# A nanobody against a DUF192 protein, mutant by mutant

The starting design is a 126-residue nanobody (VHH) modelled against strands and loops of its target, a DUF192 domain-containing protein from Actinomycetota.

Target sequence: MGEQINSRPRRFRDQPRAEVWGRRVPVAQSRRARLLGLALLDRRIAGAGLLLPGCRSVHTFGMRFPLDLVFLDCNLRAVSLRRAVPPGRVAFERRAQAVLELPVGETTPHGGP

Starting nanobody: EVQLVESGGGLVQPGGSLRLSCAASGRTFSTLLMAWFRQAPGQEREFVAGINSRGNLKLYADSVRGRFTNSRDNSKNTLYLQMNSLRAEDTAVYYCAAKLKGRNPFNVGPEDFDYWGQGTLVTVSS

Computed backbone of the complex, before any changes:
Amino acid sequence: MGEQINSRPRRFRDQPRAEVWGRRVPVAQSRRARLLGLALLDRRIAGAGLLLPGCRSVHTFGMRFPLDLVFLDCNLRAVSLRRAVPPGRVAFERRAQAVLELPVGETTPHGGP
Amino acid sequence: EVQLVESGGGLVQPGGSLRLSCAASGRTFSTLLMAWFRQAPGQEREFVAGINSRGNLKLYADSVRGRFTNSRDNSKNTLYLQMNSLRAEDTAVYYCAAKLKGRNPFNVGPEDFDYWGQGTLVTVSS
Repeated sequence: MGEQINSRPRRFRDQPRAEVWGRRVPVAQSRRARLLGLALLDRRIAGAGLLLPGCRSVHTFGMRFPLDLVFLDCNLRAVSLRRAVPPGRVAFERRAQAVLELPVGETTPHGGP
Repeated sequence: EVQLVESGGGLVQPGGSLRLSCAASGRTFSTLLMAWFRQAPGQEREFVAGINSRGNLKLYADSVRGRFTNSRDNSKNTLYLQMNSLRAEDTAVYYCAAKLKGRNPFNVGPEDFDYWGQGTLVTVSS
């Protein structure tokens, strides 16, 4: 109900927001937000992405679209970029202090980054 | 040692705007992760906004998303908070806080911050 009236996913309500790499994305800090991530969302409502702090690994199980995964150090510099990672994968980067998940593909009409 | 001094608080009508400043001294400003917190009477201190030392990460509480913008000016050793579309629930004492850049920039808990200002009062009232 609220997600159709409010264009942002409900799982990210009350989560902090970040401006990083020119994108405005929710920060998954709660257990619910970290567990669900972008899983089971249609591309149209997934938004510009998701920032997962304190992560060196992520998985794409339950995703409905591919992700670009940006592994970031403590200065928010990319130490690894994995492009168009399909659903059902795991990715790991020892040097990471956070992961920025960026949905691949465009919504129509386009309103993304 | 770091000293932080907030300014710019005051009385403003709902829907109005206010810009807070926080002047830092005692340590090179570029070594600091900076944040704004606020505390209403009877409430715990709550995170409002944060910015890393380079300024390429800005964090906001969901309650202020789209209304507040933080920024830093390293040439003036100053942190700013632009507050737009103010509401009665934004009434609080606003605090500037800092920690060293080696700390986790995503930890927004007040216990992770080492240096604090004295606060500046913002009252949103008709």

Every structure and outcome here is a computed prediction, not a laboratory measurement. Residues are numbered sequentially along each chain, not by an antibody scheme.

The binder's Lys58 (CDR2) and Tyr60 (framework) pair backbone to backbone with target Glu19 and Arg17, while its Leu59 rests on target Ala18. Binder Asp62 forms salt bridges with target Arg8 and Arg17, and binder Asn56 and Leu57 meet the target loop at Asn75 and Leu76. From CDR3, Phe106 lies against a nonpolar patch formed by target Leu51, Pro53 and Ala98.

Each mutant is built on and compared with the reference, meaning the best design so far.

## 1. T31I and F106Y

Do T31I and F106Y make the binder–target association less stable?

No, association is predicted to become more stable, and this mutant becomes the reference. Binder Tyr106 keeps the phenylalanine's contacts, also reaches target Leu72, Leu76 and Gln97, and hydrogen-bonds through its hydroxyl to the backbone of target Asp73 and Leu76. Binder Asn104 gains hydrogen bonds to target Gln97, while binder Leu57 leaves target Leu76. Position 31, in CDR1, has no lasting contact before or after, but the mutations come together, so neither can take the credit.

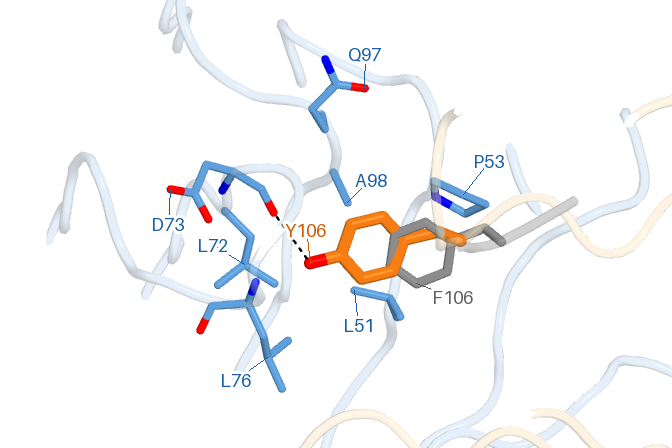
F106Y is shown with the old side chain gray, the new one orange and target residues blue, including Leu51, Pro53, Asp73 and Leu76. Only one of the repeated predictions is pictured each time, with dashes for its possible hydrogen bonds; the description keeps to bonds found in a majority of the models.

## 2. R54K

Is R54K favourable or unfavourable for binding?

Neither; it looks neutral in the prediction, and the reference stays. In CDR2, Arg54 leans on target Asn75 and sits near the positive target Arg77. Lysine loses the Asn75 contact and keeps the like-charge pairing, suggesting that this contact contributes little.

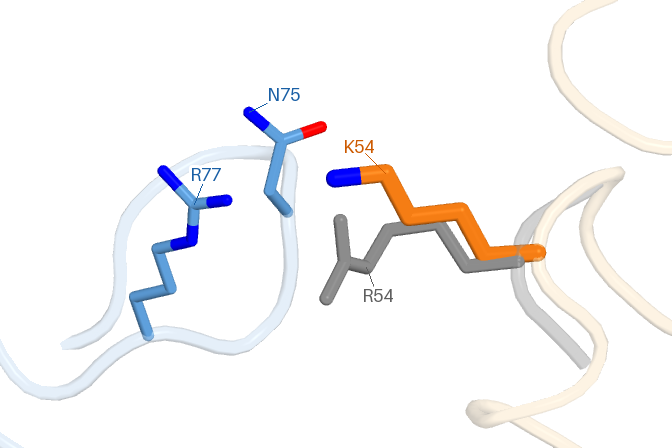
R54K is shown beside target Asn75 and Arg77.

## 3. N56T

Would the N56T mutant bind the target better or worse than the reference?

Worse, as modelled, so it is dropped. Asn56, in CDR2, hydrogen-bonds to the backbone of target Asn75 and lies against target Leu76. Threonine only grazes target Glu19, Val20 and Leu76. Binder Leu57 regains contact with Leu76, but binder Tyr106 loses its hydrogen bond there. The shorter, branched side chain probably cannot reproduce the amide's reach.

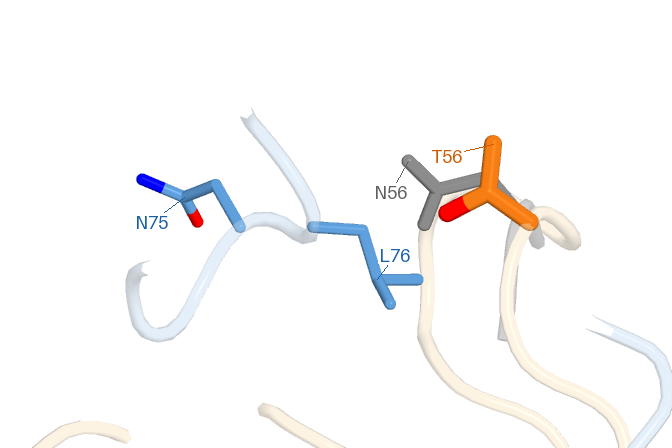
N56T is shown with target Asn75 and Leu76.

## 4. N104Y and E111Y

What is your best estimate: do N104Y and E111Y strengthen, weaken or preserve binding?

They weaken predicted binding greatly, and neither is kept. Both lie in CDR3, where Asn104 hydrogen-bonds to target Gln97 and Glu111 makes no consistent contact. The mutant cannot be placed reliably on the target. A bulky ring may fit poorly where the small amide sat, though the lost charge at 111 could also matter.

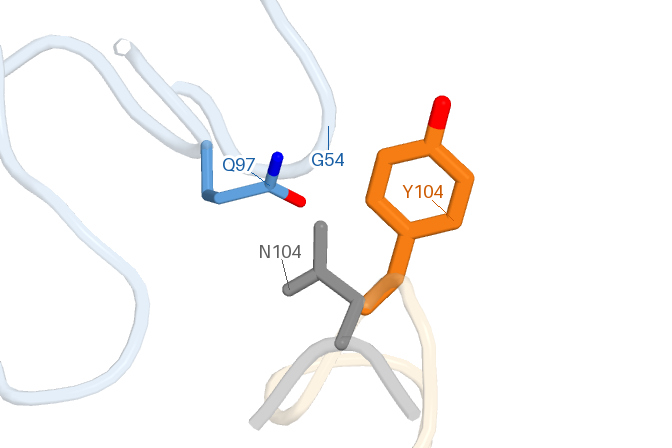
N104Y is shown near target Gly54 and Gln97.

## 5. R54E and Y106H

Do R54E and Y106H make the association less stable?

Yes, it is predicted to be far less stable, so the reference stands. Glutamate at binder position 54 might be expected to suit target Arg77, yet no dependable pose emerges. Histidine at binder position 106 is smaller and more polar than tyrosine and may cover the nonpolar patch poorly, although the two effects cannot be separated.

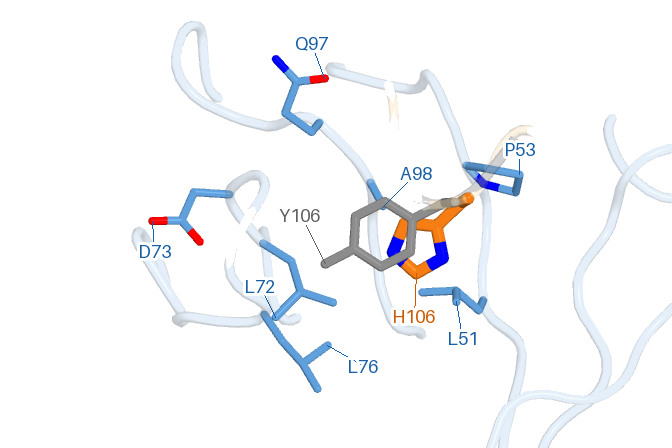
Y106H, with the mutant laid onto the reference pose, is shown among target residues including Leu51, Pro53, Leu72 and Ala98.

## 6. Y106F

Is Y106F favourable or unfavourable for binding?

Neither; predicted binding is about the same, and Tyr106 stays. Binder Phe106 still covers target Leu51, Pro53, Leu76 and Ala98. The hydroxyl's hydrogen bonds go, as do the links from binder Asn104 to target Gln97 and binder Pro105 to target Cys74, while binder Leu57 returns to Leu76. The ring therefore seems more important than its hydroxyl. This mutant differs from the start only by T31I, hinting that Ile31 helps in a way the contacts do not explain.

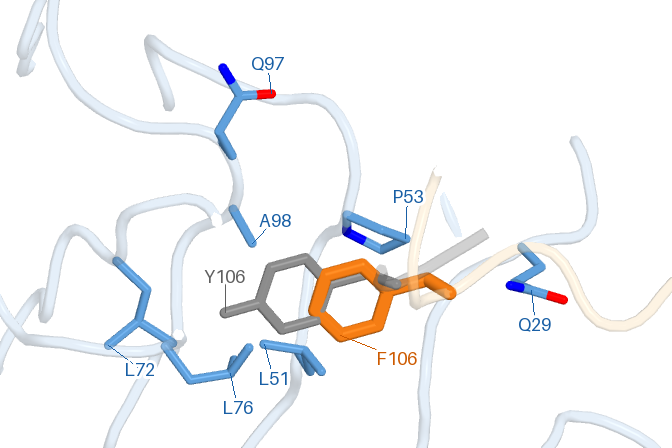
Y106F is shown among target residues including Leu51, Pro53, Leu76 and Ala98.

## 7. N104S and P105Y

Would a mutant with N104S and P105Y bind better or worse than the reference?

Worse, by prediction, and it is set aside. In CDR3, Ser104 loses the asparagine's hydrogen bonds to target Gln97. Where Pro105 rested on target Cys74, Tyr105 bonds to that residue's backbone and meets target Leu76. Binder Tyr106, however, loses target Leu72 and its bonds to Asp73 and Leu76, so the new contacts may come at a neighbour's expense.

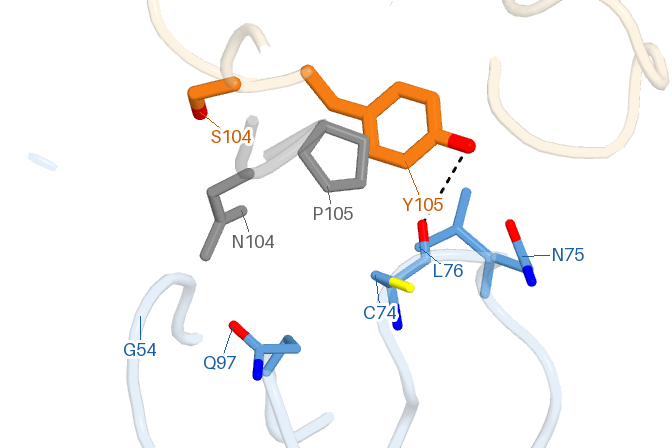
N104S and P105Y are shown with target Gly54, Cys74, Asn75, Leu76 and Gln97.

## 8. N56Q and P105M

Would you estimate that N56Q and P105M strengthen, weaken or preserve binding?

They weaken it sharply, by the computed estimate, and are discarded. Binder Asn56 and Pro105 both touch the target loop spanning Cys74 to Leu76, and the mutant has no well-defined placement. Glutamine may carry the amide too far out, while methionine removes proline's restraint on CDR3. Either could be responsible.

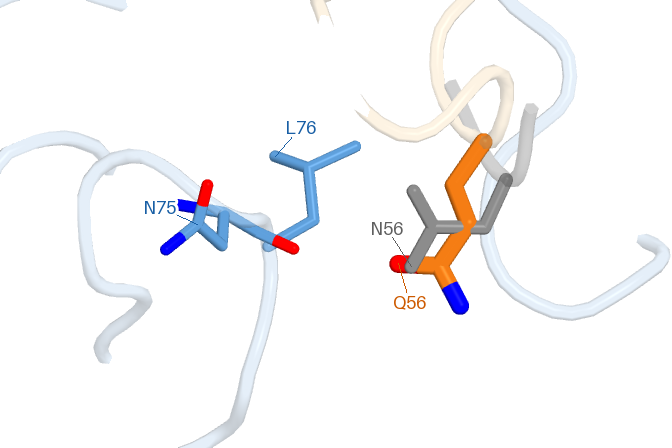
N56Q is shown next to target Asn75 and Leu76.

## 9. N56D and P105I

Do N56D and P105I make the association less stable?

Yes, much less stable in the model, so neither is retained. The new contacts are too uncertain to read. Aspartate at binder position 56 cannot donate a hydrogen bond as asparagine can, which may matter beside the backbone of target Asn75. Isoleucine at binder position 105 may reshape the loop facing target Cys74.

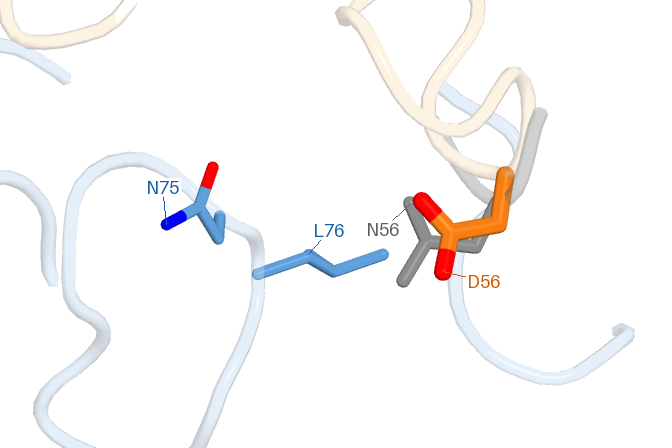
N56D is shown alongside target Asn75 and Leu76.

## 10. V108I

Is V108I favourable or unfavourable for binding?

Favourable, as predicted, and it joins T31I and F106Y in the reference. In CDR3, Val108 lies against target Gln29. Isoleucine, one carbon larger, keeps that contact and reaches target Pro16. Binder Leu57 also regains target Leu76, while binder Tyr106 loses its hydrogen bond to that residue. Added nonpolar contact with the proline ring plausibly explains the gain.

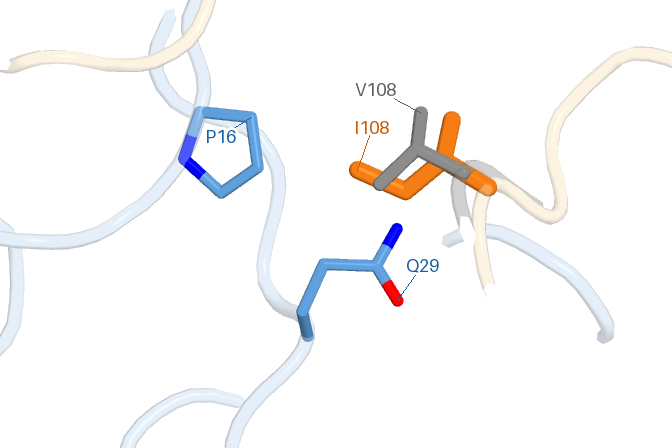
V108I is shown with target Pro16 and Gln29.

## 11. N56T and K58T

Would a mutant with N56T and K58T bind better or worse than the reference?

Worse, according to the prediction, and the reference holds. The binder shifts: its Thr56 hydrogen-bonds to target Asn75 instead of resting on Leu76, and its Thr58 loses the backbone pairing with target Glu19. Binder Tyr60 switches partner from target Arg17 to Glu19. This slipped pairing appears less suitable, despite new contacts from binder Asn52 and Leu57 to target Asn75.

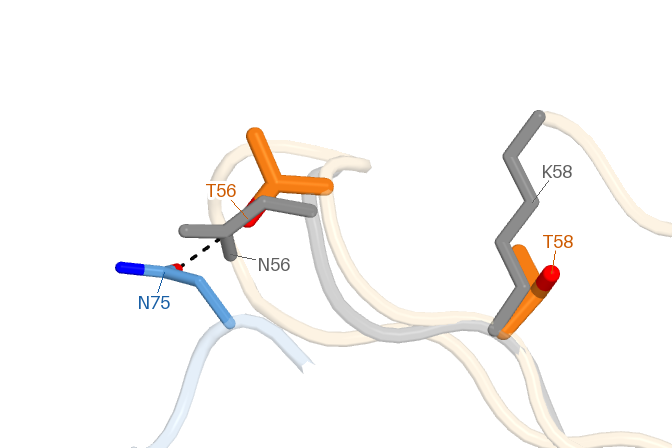
N56T and K58T are shown near target Asn75, with the old binder laid onto the new pose.

## 12. N56T and R103S

By your best estimate, do N56T and R103S strengthen, weaken or preserve binding?

They weaken modelled binding greatly and are not kept. Binder Thr56 only brushes target Glu19 and Leu76, giving up the asparagine's closer fit against Leu76. In CDR3, position 103 hardly reaches target Gln97 as either arginine or serine. The loss exceeds that of N56T alone on an earlier reference, so Arg103 may matter, but the contacts do not show why.

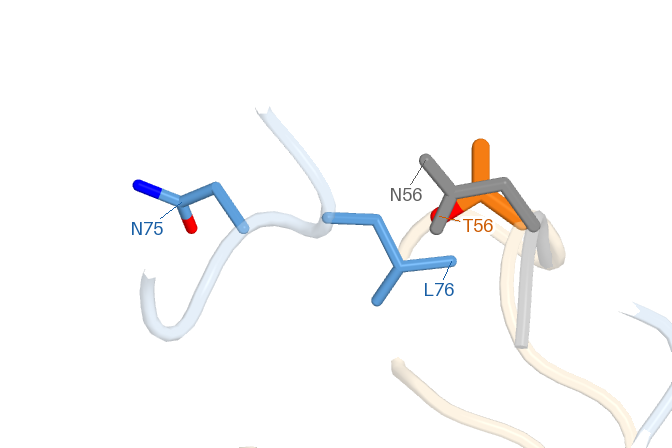
N56T is shown beside target Asn75 and Leu76.

## 13. L32M and L59R

Do L32M and L59R make the association less stable?

Yes, computed stability falls steeply, and both are dropped. Binder Leu32, in CDR1, only skims target Cys74, whereas binder Leu59 sits on target Ala18, between the backbone pairings. The mutant has no trustworthy pose. A long, positive side chain near target Arg17 could disrupt this stretch, although L32M may share the blame.

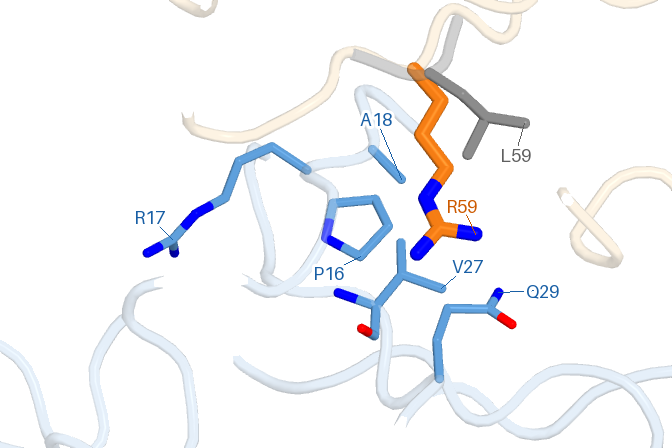
L59R, laid onto the reference pose, is shown with target Pro16, Arg17, Ala18, Val27 and Gln29.

## 14. P105I

Is P105I alone favourable or unfavourable for binding?

Strongly unfavourable in the prediction, so proline stays. Binder Pro105 rests on target Cys74, and with isoleucine the complex no longer takes a clear shape. Since isoleucine is also nonpolar, proline's ring and backbone restraint probably matter more than greasiness. This mutation could by itself account for the loss in mutant 9.

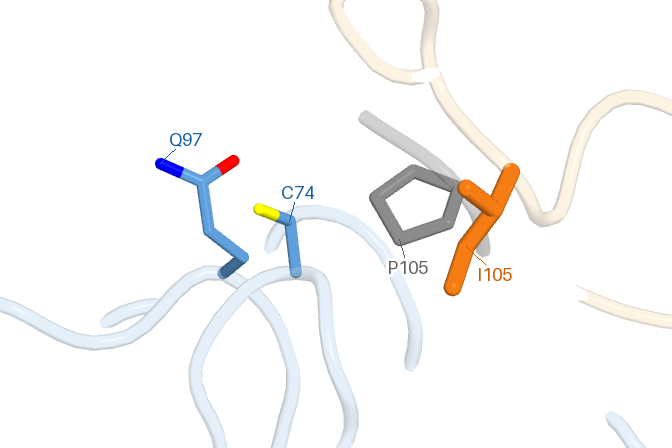
P105I is shown near target Cys74 and Gln97.

## 15. N52K and Y106S

Would a mutant with N52K and Y106S bind better or worse than the reference?

Far worse, as computed, and it is discarded. No convincing arrangement is found. Serine at binder position 106 removes the ring that covers target Leu51, Pro53, Leu72 and Ala98, a likely cost. Lysine also adds length and charge in CDR2, where Asn52 lightly touches target Leu76, so the cause is not isolated.

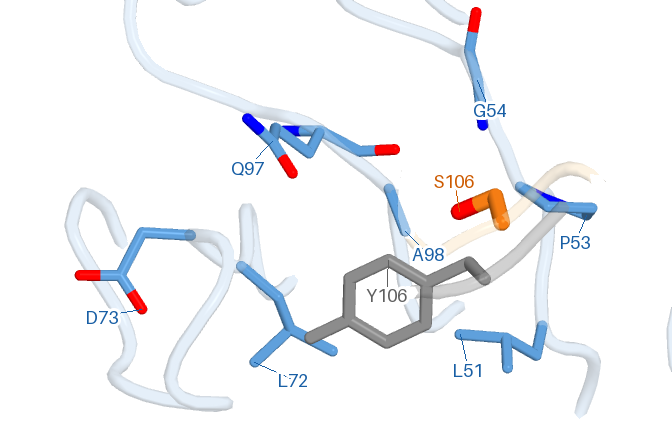
Y106S, laid onto the reference pose, is shown among target residues including Leu51, Pro53, Leu72 and Asp73.

## 16. N52D and Y106I

Do you expect N52D and Y106I to strengthen, weaken or preserve binding?

They weaken it severely, by this prediction, and the reference is unchanged. The binder's position becomes uncertain. Its Ile106 is nonpolar but lacks a broad, flat face, which suggests that the target patch needs shape as well as hydrophobicity. The new charge at binder position 52, near target Leu76, may also hurt.

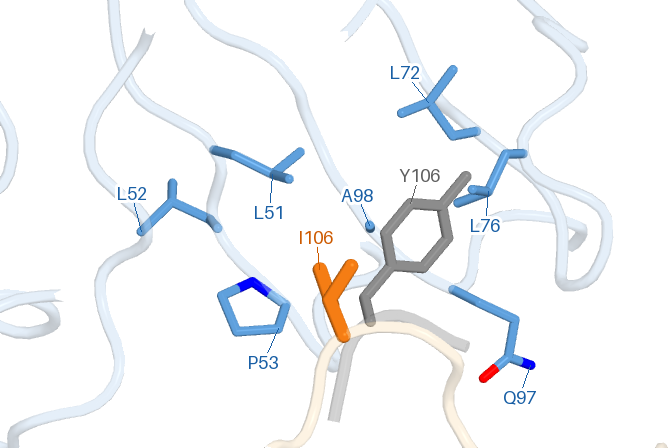
Y106I is shown among target residues including Leu51, Pro53, Leu72 and Leu76.

## 17. Y106R and N107D

Do Y106R and N107D make the association less stable?

Yes, it is expected to be far less stable, and neither is carried forward. The model cannot settle on a pose. Both mutations put charges into CDR3: arginine where tyrosine covers the nonpolar patch, and aspartate where Asn107 grazes target Pro53 and Gly54. Burying either without a partner would probably be costly.

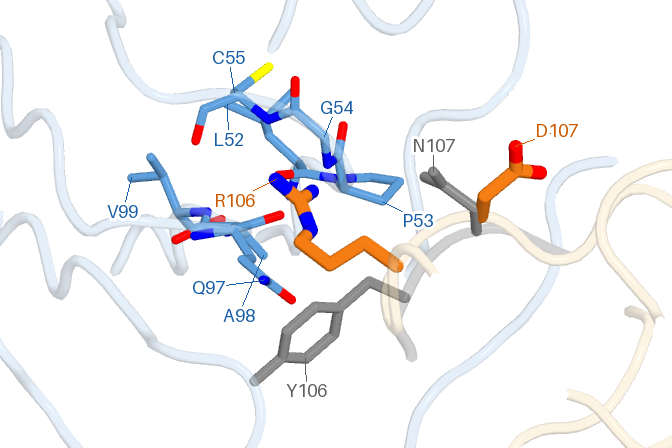
Y106R and N107D, laid onto the reference pose, are shown with target residues including Pro53, Gly54, Gln97 and Ala98.

## 18. G55Q and N107Q

Are G55Q and N107Q together favourable or unfavourable for binding?

Favourable in the model, and both enter the reference. Position 55, in CDR2, has no persistent target contact as glycine or glutamine. Binder Gln107, still a neutral amide, only skims target Pro53 and Gly54, as asparagine did. The contacts do not explain the gain, and it cannot be assigned to either mutation.

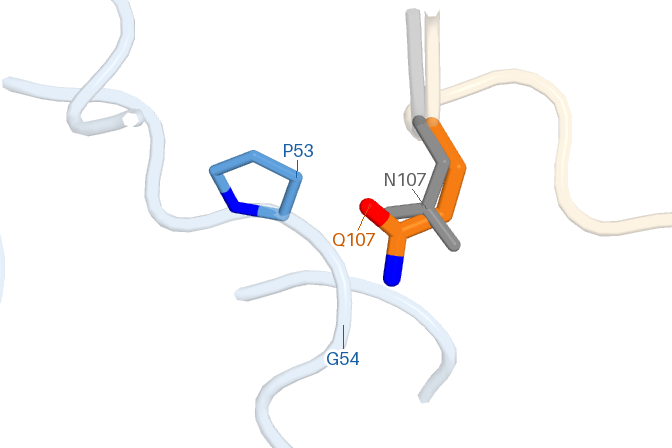
N107Q is shown beside target Pro53 and Gly54.

## 19. R103Y and I108V

Would a mutant with R103Y and I108V bind better or worse than the reference?

Much worse, by prediction, so both are dropped. Binder Val108 loses target Pro16 and scarcely reaches Gln29, while binder Tyr103 loses arginine's faint contacts with target Cys74 and Gln97. Packing also disappears between binder Asn104 and target Gln97, and between binder Tyr106 and target Leu72. Undoing V108I probably explains part of the loss, and replacing Arg103 may unsettle CDR3 further.

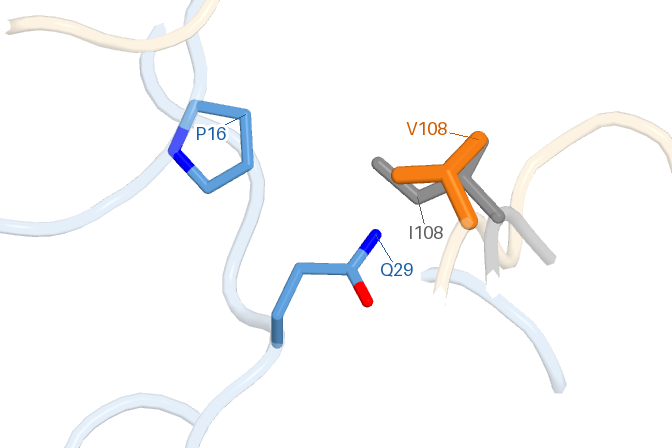
I108V is shown with target Pro16 and Gln29.

## The final design

The best design overall is mutant 18, carrying T31I, G55Q, F106Y, N107Q and V108I. It is predicted to bind far better than the start, and its interface is modelled with confidence.

Final sequence: EVQLVESGGGLVQPGGSLRLSCAASGRTFSILLMAWFRQAPGQEREFVAGINSRQNLKLYADSVRGRFTNSRDNSKNTLYLQMNSLRAEDTAVYYCAAKLKGRNPYQIGPEDFDYWGQGTLVTVSS

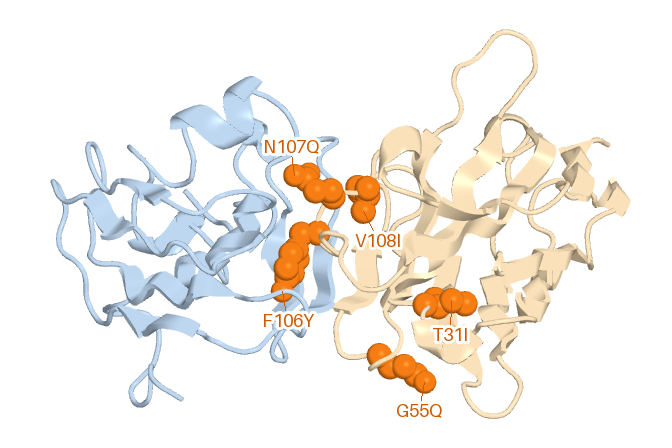
The whole final complex is shown with the target pale blue, the binder pale orange and side chains that differ from the start as orange spheres.

## What this target wants from a binder

In CDR3, the predictions favour tyrosine or phenylalanine at 106, spread over target Leu51, Pro53, Leu76 and Ala98. Around it they favour Asn104's small amide at target Gln97, Pro105's rigid ring at target Cys74, and Ile108's nonpolar reach to target Pro16.

Along CDR2 and the adjoining framework, they favour Asn56 against target Leu76, a nonpolar Leu59 on target Ala18, and intact backbone pairing of Lys58 and Tyr60 with target Glu19 and Arg17. Binder position 54 accepts arginine or lysine. The binder's Ile31, Arg103 and the Gln55–Gln107 pair seem worth keeping, though their contacts offer no clear reason.

The predictions argue against threonine at binder position 56 and isoleucine at 105, each tested alone. With less certainty, because these come from paired mutations, they also argue against charge at 52, 59 or 107, replacing Asn104, and small, branched, strongly polar or charged side chains at 106.